Minibinder design against PilM

Target, the bacterial pilus assembly protein PilM: LPMGANTIGILDIGNTMTTLSVMQNGKIIYTREQVFGGKQLTLEIQSRYGLSLEEASRAKKDRSLPDDYEIEVLDPFLDAVVQQAARSLQFFFSSSQFNEIDHILLA

Starting binder, 66 residues: PRRIIEPANGAFAELLNAFRHGPKHGDRERARERVKELLRDYVEEFADDDGPASAEEVYEEFLRAA

Modelled complex:
Amino acid sequence: LPMGANTIGILDIGNTMTTLSVMQNGKIIYTREQVFGGKQLTLEIQSRYGLSLEEASRAKKDRSLPDDYEIEVLDPFLDAVVQQAARSLQFFFSSSQFNEIDHILLA
Amino acid sequence: PRRIIEPANGAFAELLNAFRHGPKHGDRERARERVKELLRDYVEEFADDDGPASAEEVYEEFLRAA
């Protein structure tokens, strides 16, 4: 393999935190964390469809939600996730001279 | 673990290129849409999980898989 596992981005989207880490040669060279995660999606499902927290969490994983879920709830949430990732990438490239990310892993 | 390894020419690579090489709005928007498609199923499945692995653990799994 190239030293091509040289620079690896790791995007970890958890329930409460989303973290971008960039690793090079086994060392973390950049980390950006945001208080943002799947909880926000679950809360919006609760609110829109009048579900309990447990019901919303289950319905999300079962994909047993009304037809407007993808357009009205999921898509805006995904926009927010991508926006956070893009901001973290912009900060990474602005704060370093010129680094490449060879792969991005979703955790 | 629920790892997705993006290839060098995948959706995240397009997003990275759009941000590194210029302010072309169309390129960034297209890359955003590709990343959203990649994330759709993954976020619903994994973004409810409060026990994230450390970056070091994810990196080690990637190396073993490579």
């Amino acid at each position: 393999l190239p030293m091509g596992a040289n620079t690896i981005g790791i995007l970890d989207i958890g329930n409460t935190m989303t973290t971008l880490s960039v690793m090079q040669n086994g060392k973390i060279i950049y980390t950006r964390e945001q208080v943002f995660g799947g909880k926000q999606l679950t809360l919006e499902i609760q609110s829109r469809y009048g579900l309990s927290l447990e019901e919303a969490s289950r319905a999300k994983k079962d994909r047993s939600l009304p037809d407007d879920y993808e357009i009205e709830v999921l898509d805006p949430f995904l926009d927010a996730v991508v926006q956070q990732a893009a901001r973290s990438l912009q900060f990474f490239f602005s704060s370093s001279q010129f680094n490449e990310i060879d792969h991005i892993l979703l955790a | 673990p629920r790892r997705i390894i993006e290839p060098a020419n995948g959706a995240f690579a397009e997003l990275l290129n759009a941000f590194r090489h210029g302010p072309k709005h169309g390129d960034r928007e297209r890359a955003r849409e590709r990343v959203k498609e990649l994330l759709r199923d993954y976020v619903e499945e994994f973004a409810d999980d409060d026990g994230p692995a450390s970056a070091e653990e994810v990196y080690e799994e990637f190396l073993r898989a490579a």

The site on PilM combined hydrophobic strand residues (Ile8, Ile10, Ile104, Leu105, Leu106), a helical face running from Leu74 to Phe93, a loop around Asn15, and a basic patch of Lys60, Lys61 and Arg63. The binder met it with three helices, a short N-terminal strand and the loop after helix 2. All structures and changes in binding described here were computed, and none was measured.

1. E44Q/E45L/L63R was predicted to boost binding. In helix 2, Gln44 gave up the glutamate's salt bridge to target Arg63 but kept the hydrogen bond to Tyr69 and the packing against Lys60 and Leu74. Binder Leu45 settled against target Lys61, which Glu45 had only grazed, plausibly using the nonpolar stretch of the lysine side chain. The binder's new Arg63, in helix 3, made little contact. This candidate became the working design.

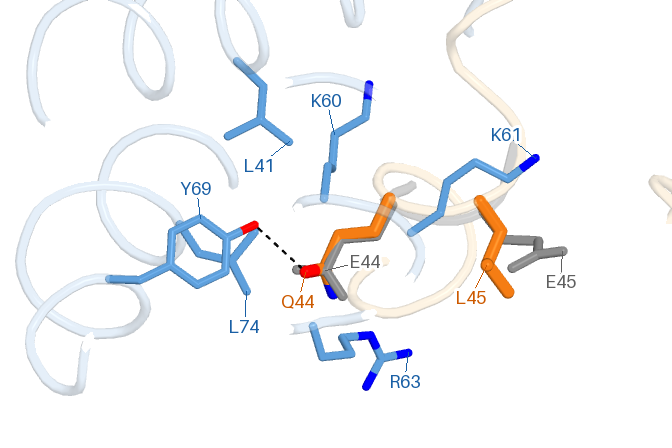
E44Q and E45L near target Lys60, Lys61, Arg63 and Tyr69, with old side chains gray, new ones orange and target residues blue. The close-ups each come from a single predicted structure, whose polar contacts are dashed; the text follows the consensus of the predictions, so the two can differ.

2. F19Y/V58Y was computed to be about neutral. Tyr19 in helix 1 lay against target Ala86 and Gln90 just as the phenylalanine had. Tyr58 in helix 3 stayed on target Ile10 and traded Leu105 for Ala107. Neither new hydroxyl found a hydrogen-bond partner on the target, and the mutations were not kept.

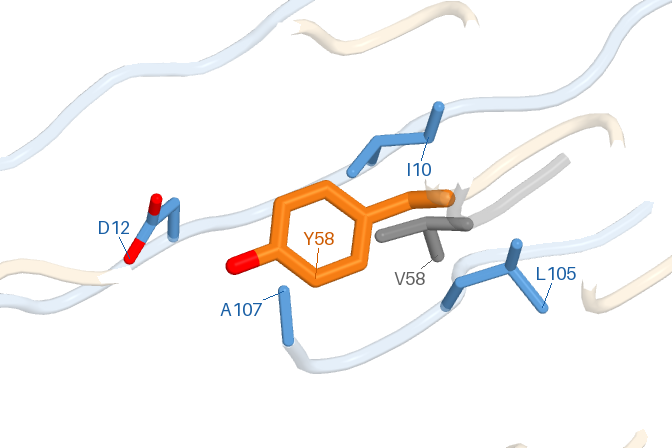
V58Y beside target Ile10, Leu105 and Ala107.

3. R2K/E6G/N9T was computed to be favorable. Lys2, in the N-terminal loop, formed a salt bridge with target Asp12, which the arginine had only brushed in the working design. The backbone hydrogen bond from binder position 6 moved from target Ile104 to Leu106, and binder residue 5 also bonded to Leu106. Thr9, replacing an asparagine with no lasting contact, packed against target His103 and hydrogen-bonded to the Ile104 backbone. The binder strand seemed to have shifted into a fuller pairing with the target strand. All three mutations were carried forward.

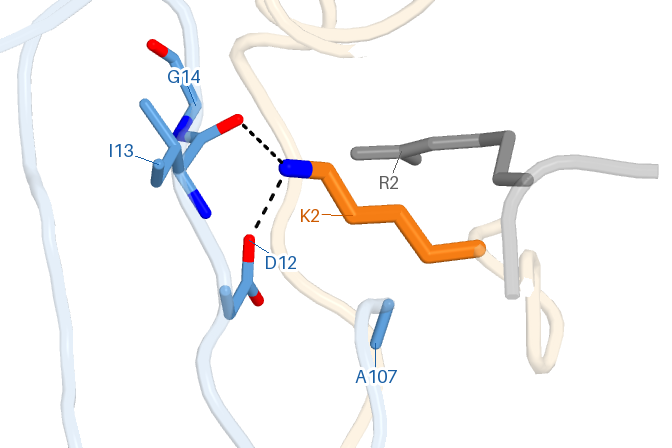
R2K near target Asp12 and Ala107, with the old binder laid onto the new pose.

4. I5V/R32Q left predicted binding essentially unchanged. Val5 preserved the strand's backbone bond to target Leu106 and its packing on Leu106 and Ala107, so the extra carbon of isoleucine appeared dispensable. Position 32 in helix 2 only skimmed target Val82, whether arginine or glutamine. The working design stayed as it was.

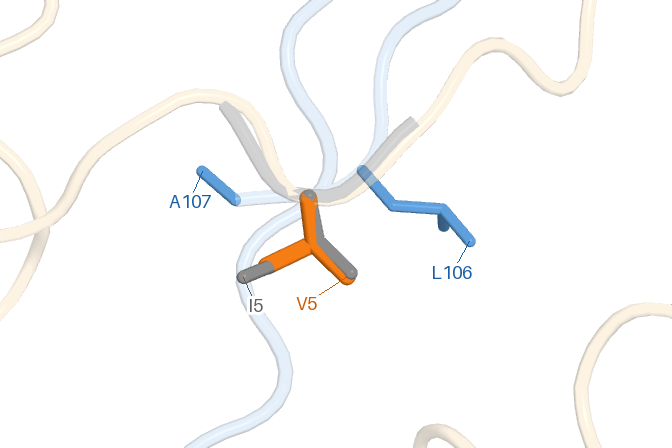
I5V against target Leu106 and Ala107.

5. K2R/Q44E was predicted to diminish binding. Both mutations restored starting residues. Binder Arg2 still paired with target Asp12, though it packed on Ala107 instead and bonded to that backbone. Binder Glu44 regained the salt bridge to target Arg63 while losing packing against Arg63 and Tyr69. Closer packing by lysine and glutamine may have mattered more than the added charge pair, but their effects were not separated. Both stayed in the working design.

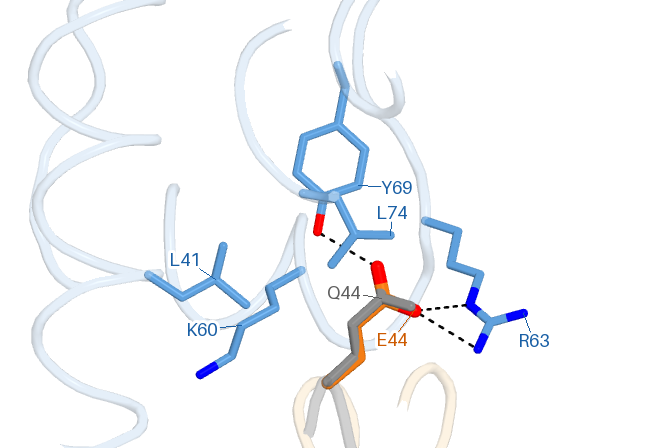
Q44E among target Lys60, Arg63, Tyr69 and Leu74.

6. E56L made no appreciable difference to predicted binding. Glu56 in helix 3 had rested on target Ile28, whereas the leucine only brushed Met23 and Gly26. The more hydrophobic side chain found no snug place to sit and was not adopted.

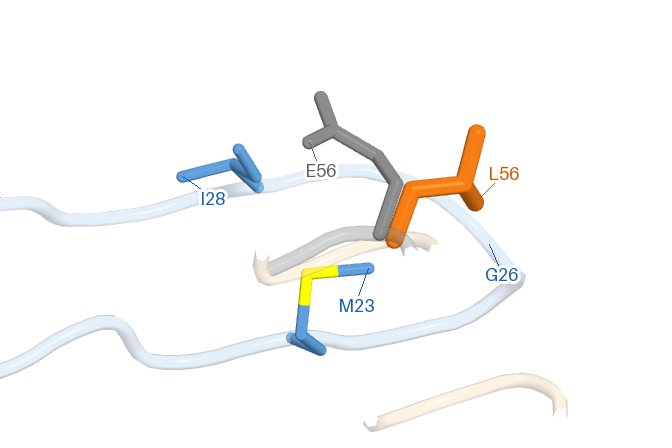
E56L near target Met23, Gly26 and Ile28.

7. I5K was computed to be favorable on its own. Like the isoleucine, Lys5 in the binder strand made a backbone bond to target Leu106 and packed against Leu106 and Ala107. A lysine's methylene chain can supply such packing while its charge stays in water, but the unchanged contacts did not explain the gain. Lys5 joined the working design.

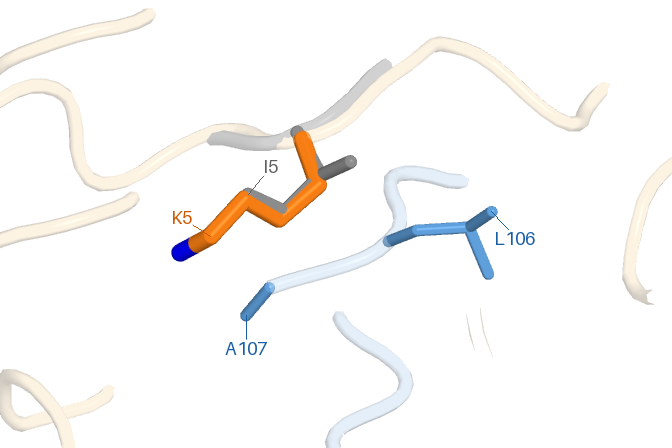
I5K alongside target Leu106 and Ala107.

8. For F19L/F62Y, predicted binding stayed about level. Leu19 in helix 1 packed against target Ala86, Leu89 and Phe93, where the phenylalanine had by then been making only glancing contact. Tyr62 in helix 3 retained the packing on target Ile8, His103 and Leu105 and added a hydrogen bond to His103. Losses elsewhere, including binder Phe12 on target Ala85, may have offset these gains. Neither mutation was kept.

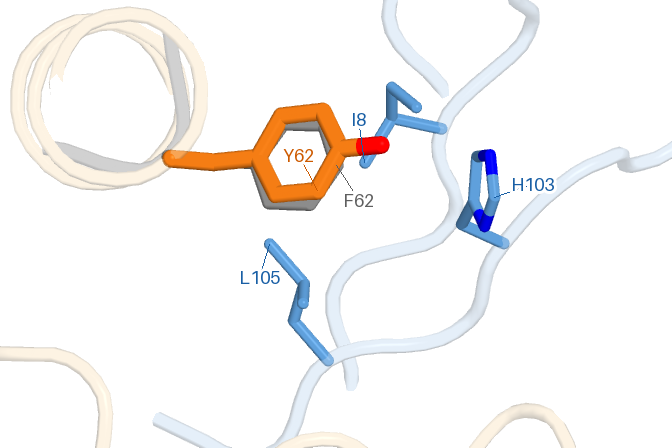
F62Y beside target Ile8, His103 and Leu105.

9. A boost in binding was predicted for I4L/A55L. Binder Leu4 covered target Leu105 as isoleucine had. The clearer change came in helix 3, where Ala55 had touched target Met23 and Ile28, and Leu55 reached across Ile10, Ser21 and Ile28. The longer side chain probably covered this largely nonpolar strand surface better, although binder Tyr59 lost its contacts with target Met23 and Gly26. The pair was carried forward.

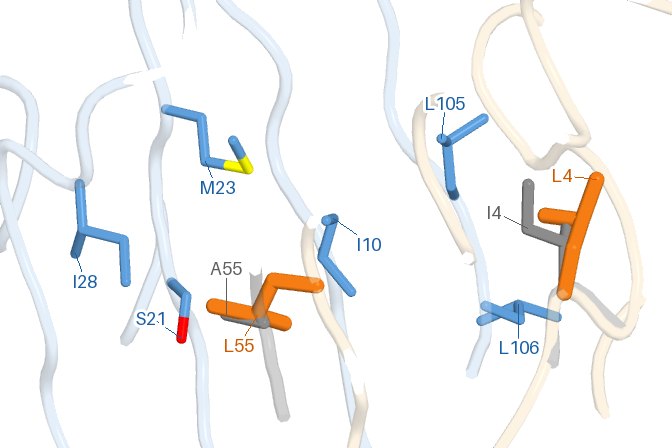
A55L and I4L with target Ile10, Ser21, Ile28 and Leu105.

10. A13K/Y59V was also computed to be favorable. Ala13 in helix 1 had made no lasting contact, but lysine was long enough to pack on target Asp102 and hydrogen-bond to the backbone of Ile101 and Asp102. In helix 3, Val59 kept the tyrosine's contact with target Ile8, and binder Leu55 gained Met23, perhaps because the smaller neighbor left room. This candidate became the working design.

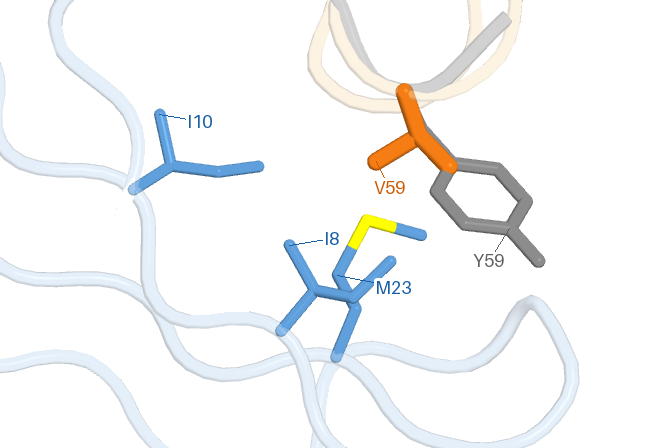
Y59V near target Ile8, Ile10 and Met23.

11. R32L/D48N/D50E was computed to be unfavorable. Leu32 in helix 2 exchanged a salt bridge with target Asp79 for packing on Val82. In the loop after that helix, Asn48 lost the salt bridge to target Lys61, though it packed there and hydrogen-bonded to Lys60. Binder Asp50 had bonded to the backbone of target Asn15, Thr16 and Met17, while the longer Glu50 bonded only to the Asn15 and Thr16 side chains. Any of these losses could have contributed, and the candidate was dropped.

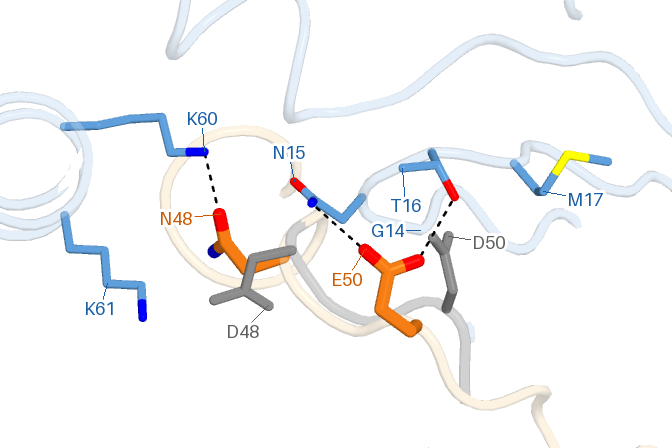
D50E and D48N near target Asn15, Thr16, Met17, Lys60 and Lys61.

12. D48I alone was predicted to diminish binding sharply. The isoleucine packed against target Lys61 but could not replace the aspartate's salt bridge. Binder Asp41 also lost its salt bridge to target Arg63, and binder Tyr42 its bond to the Ile13 backbone. Together with the previous candidate, this suggested that the loop needed a negative charge facing the basic patch. Asp48 was retained.

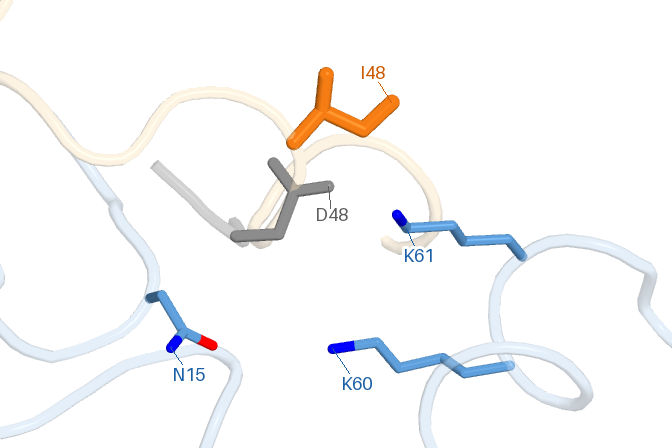
D48I beside target Lys60 and Lys61.

13. K5F/K13V was computed to be strongly unfavorable. Phe5 maintained the strand's backbone bond and packing with target Leu106 but lost Ala107. Val13, short and without a side-chain hydrogen-bond donor, gave up the lysine's hold on target Ile101 and Asp102. That was the more visible loss, though the pair did not isolate it. Both lysines stayed.

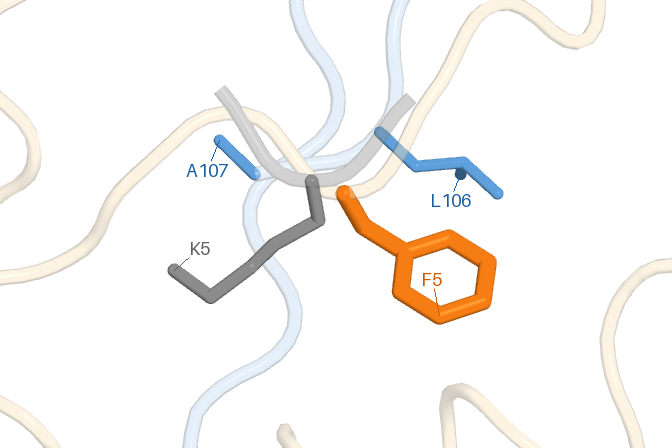
K5F next to target Leu106 and Ala107.

14. A large drop in binding was predicted for A8H/D50N. His8, just after the binder strand, kept the backbone bond to target Ile104 but no longer packed against it. Binder Asn50 bonded only to target Thr16, losing the Asn15 and Met17 backbone; an amide is less suited than a carboxylate to accepting bonds from several backbone NH groups. The salt bridge from binder Lys2 to target Asp12 also disappeared. The working design was unchanged.

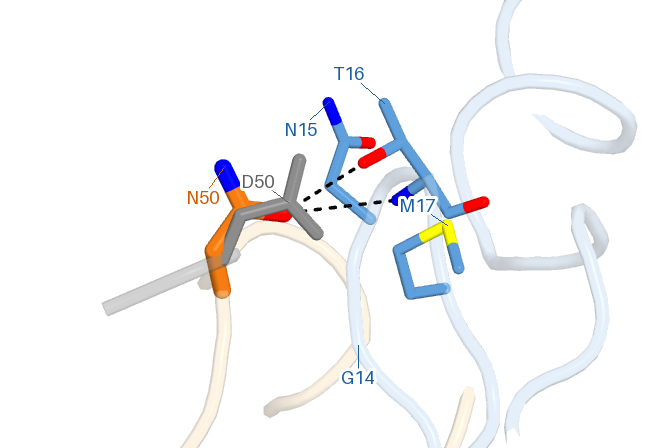
D50N at the target loop carrying Asn15, Thr16 and Met17.

15. P7R/L16F/A47K was predicted to diminish binding greatly. Arg7 in the strand, like the proline, hardly met the target. Phe16 in helix 1 stayed on target Phe93 but traded Leu89 for the more polar Gln90. Lys47, in the loop after helix 2, kept the alanine's contact with target Ile13 and formed a salt bridge with Asp12, while binder Lys2 lost its own. The two lysines may have competed for one carboxylate. None of the mutations was adopted.

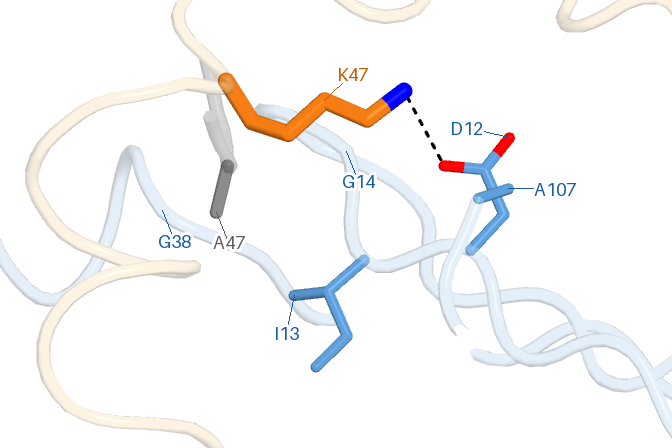
A47K near target Asp12 and Ile13.

16. L39F/Y42E/L55F was computed to be highly unfavorable. In helix 2, Phe39 extended beyond the leucine's contact with target Leu106 to Leu11, Ile13, Val81, Val82 and Ala85. Binder Glu42, however, lost the tyrosine's bonds to the backbone of target Ile13 and Ala107 and its packing on Leu106 and Ala107, leaving a charge in nonpolar surroundings. Phe55 in helix 3 gave up target Met23 and Ile28 and touched Asp12. These changes plausibly outweighed any benefit from Phe39, and the candidate was set aside.

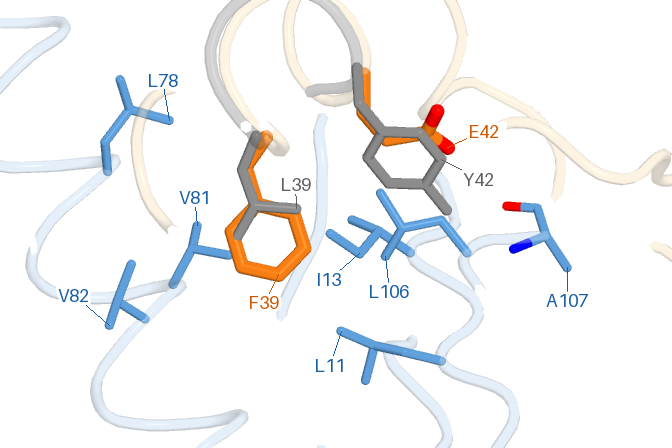
L39F and Y42E among target Leu11, Ile13, Val81, Val82, Leu106 and Ala107.

17. With A47R/V59Y/R63M, binding was predicted to diminish steeply. Binder Arg47 left target Ile13 and paired with Asp12, and binder Lys2 again lost that salt bridge. In helix 3, Tyr59 added packing on target Met23 and Gly26, and Met63 reached target Leu1 and Pro2. The extra hydrophobic contact evidently did not compensate, and the mutations were discarded.

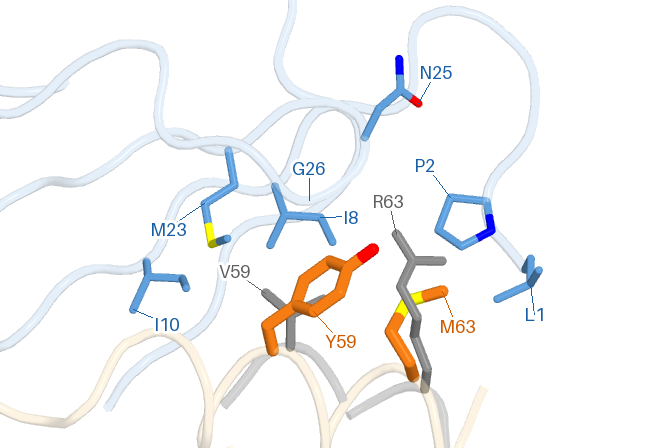
V59Y and R63M near target Leu1, Pro2, Ile8, Met23 and Gly26.

The best design was candidate 10, which carried R2K/I4L/I5K/E6G/N9T/A13K/E44Q/E45L/A55L/Y59V/L63R. It was predicted to bind far better than the starting binder, with a confidently modelled interface.

Final binder: PKRLKGPATGAFKELLNAFRHGPKHGDRERARERVKELLRDYVQLFADDDGPASLEEVVEEFRRAA

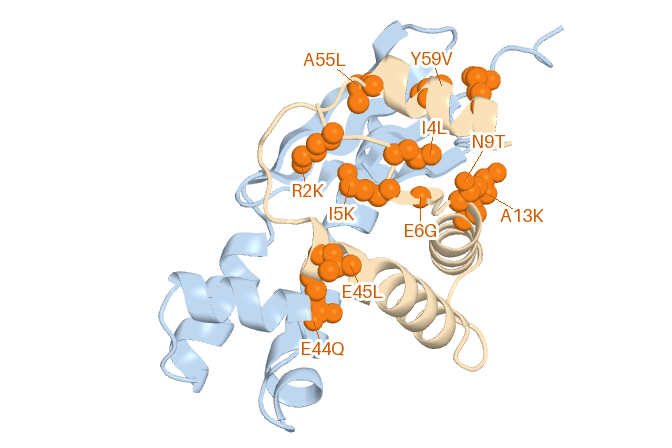
The final complex, with the target pale blue, the binder pale orange and side chains that differ from the start as orange spheres.

The predictions favored a binder whose N-terminal segment paired with the target strand at Ile104 and Leu106, using Lys5, Gly6, a small Ala8 and Thr9. Binder Lys2 and Lys13 flanked this pairing, reaching target Asp12 and the backbone around Asp102. Hydrophobic cover came from binder Phe12 and Leu16 near target Leu89, Val43 near Phe77, and Leu55 across Ile10 and Ile28, with Tyr42 both packing and bonding to the target backbone. At the basic patch, the favored combination was a neutral Gln44, a nonpolar Leu45 and an acidic Asp48, while binder Asp50 offered a short carboxylate to the target's Asn15 loop.

The predictions argued most directly against replacing binder Asp48 with a hydrophobic residue. With less certainty, since the mutations came in groups, they disfavored replacing binder Asp50, Tyr42 or Lys13, enlarging Ala8, and placing a positive charge at position 47, where it appeared to displace Lys2. Added hydrophobic contact did not by itself ensure a predicted gain, least of all when it came at the expense of these polar anchors.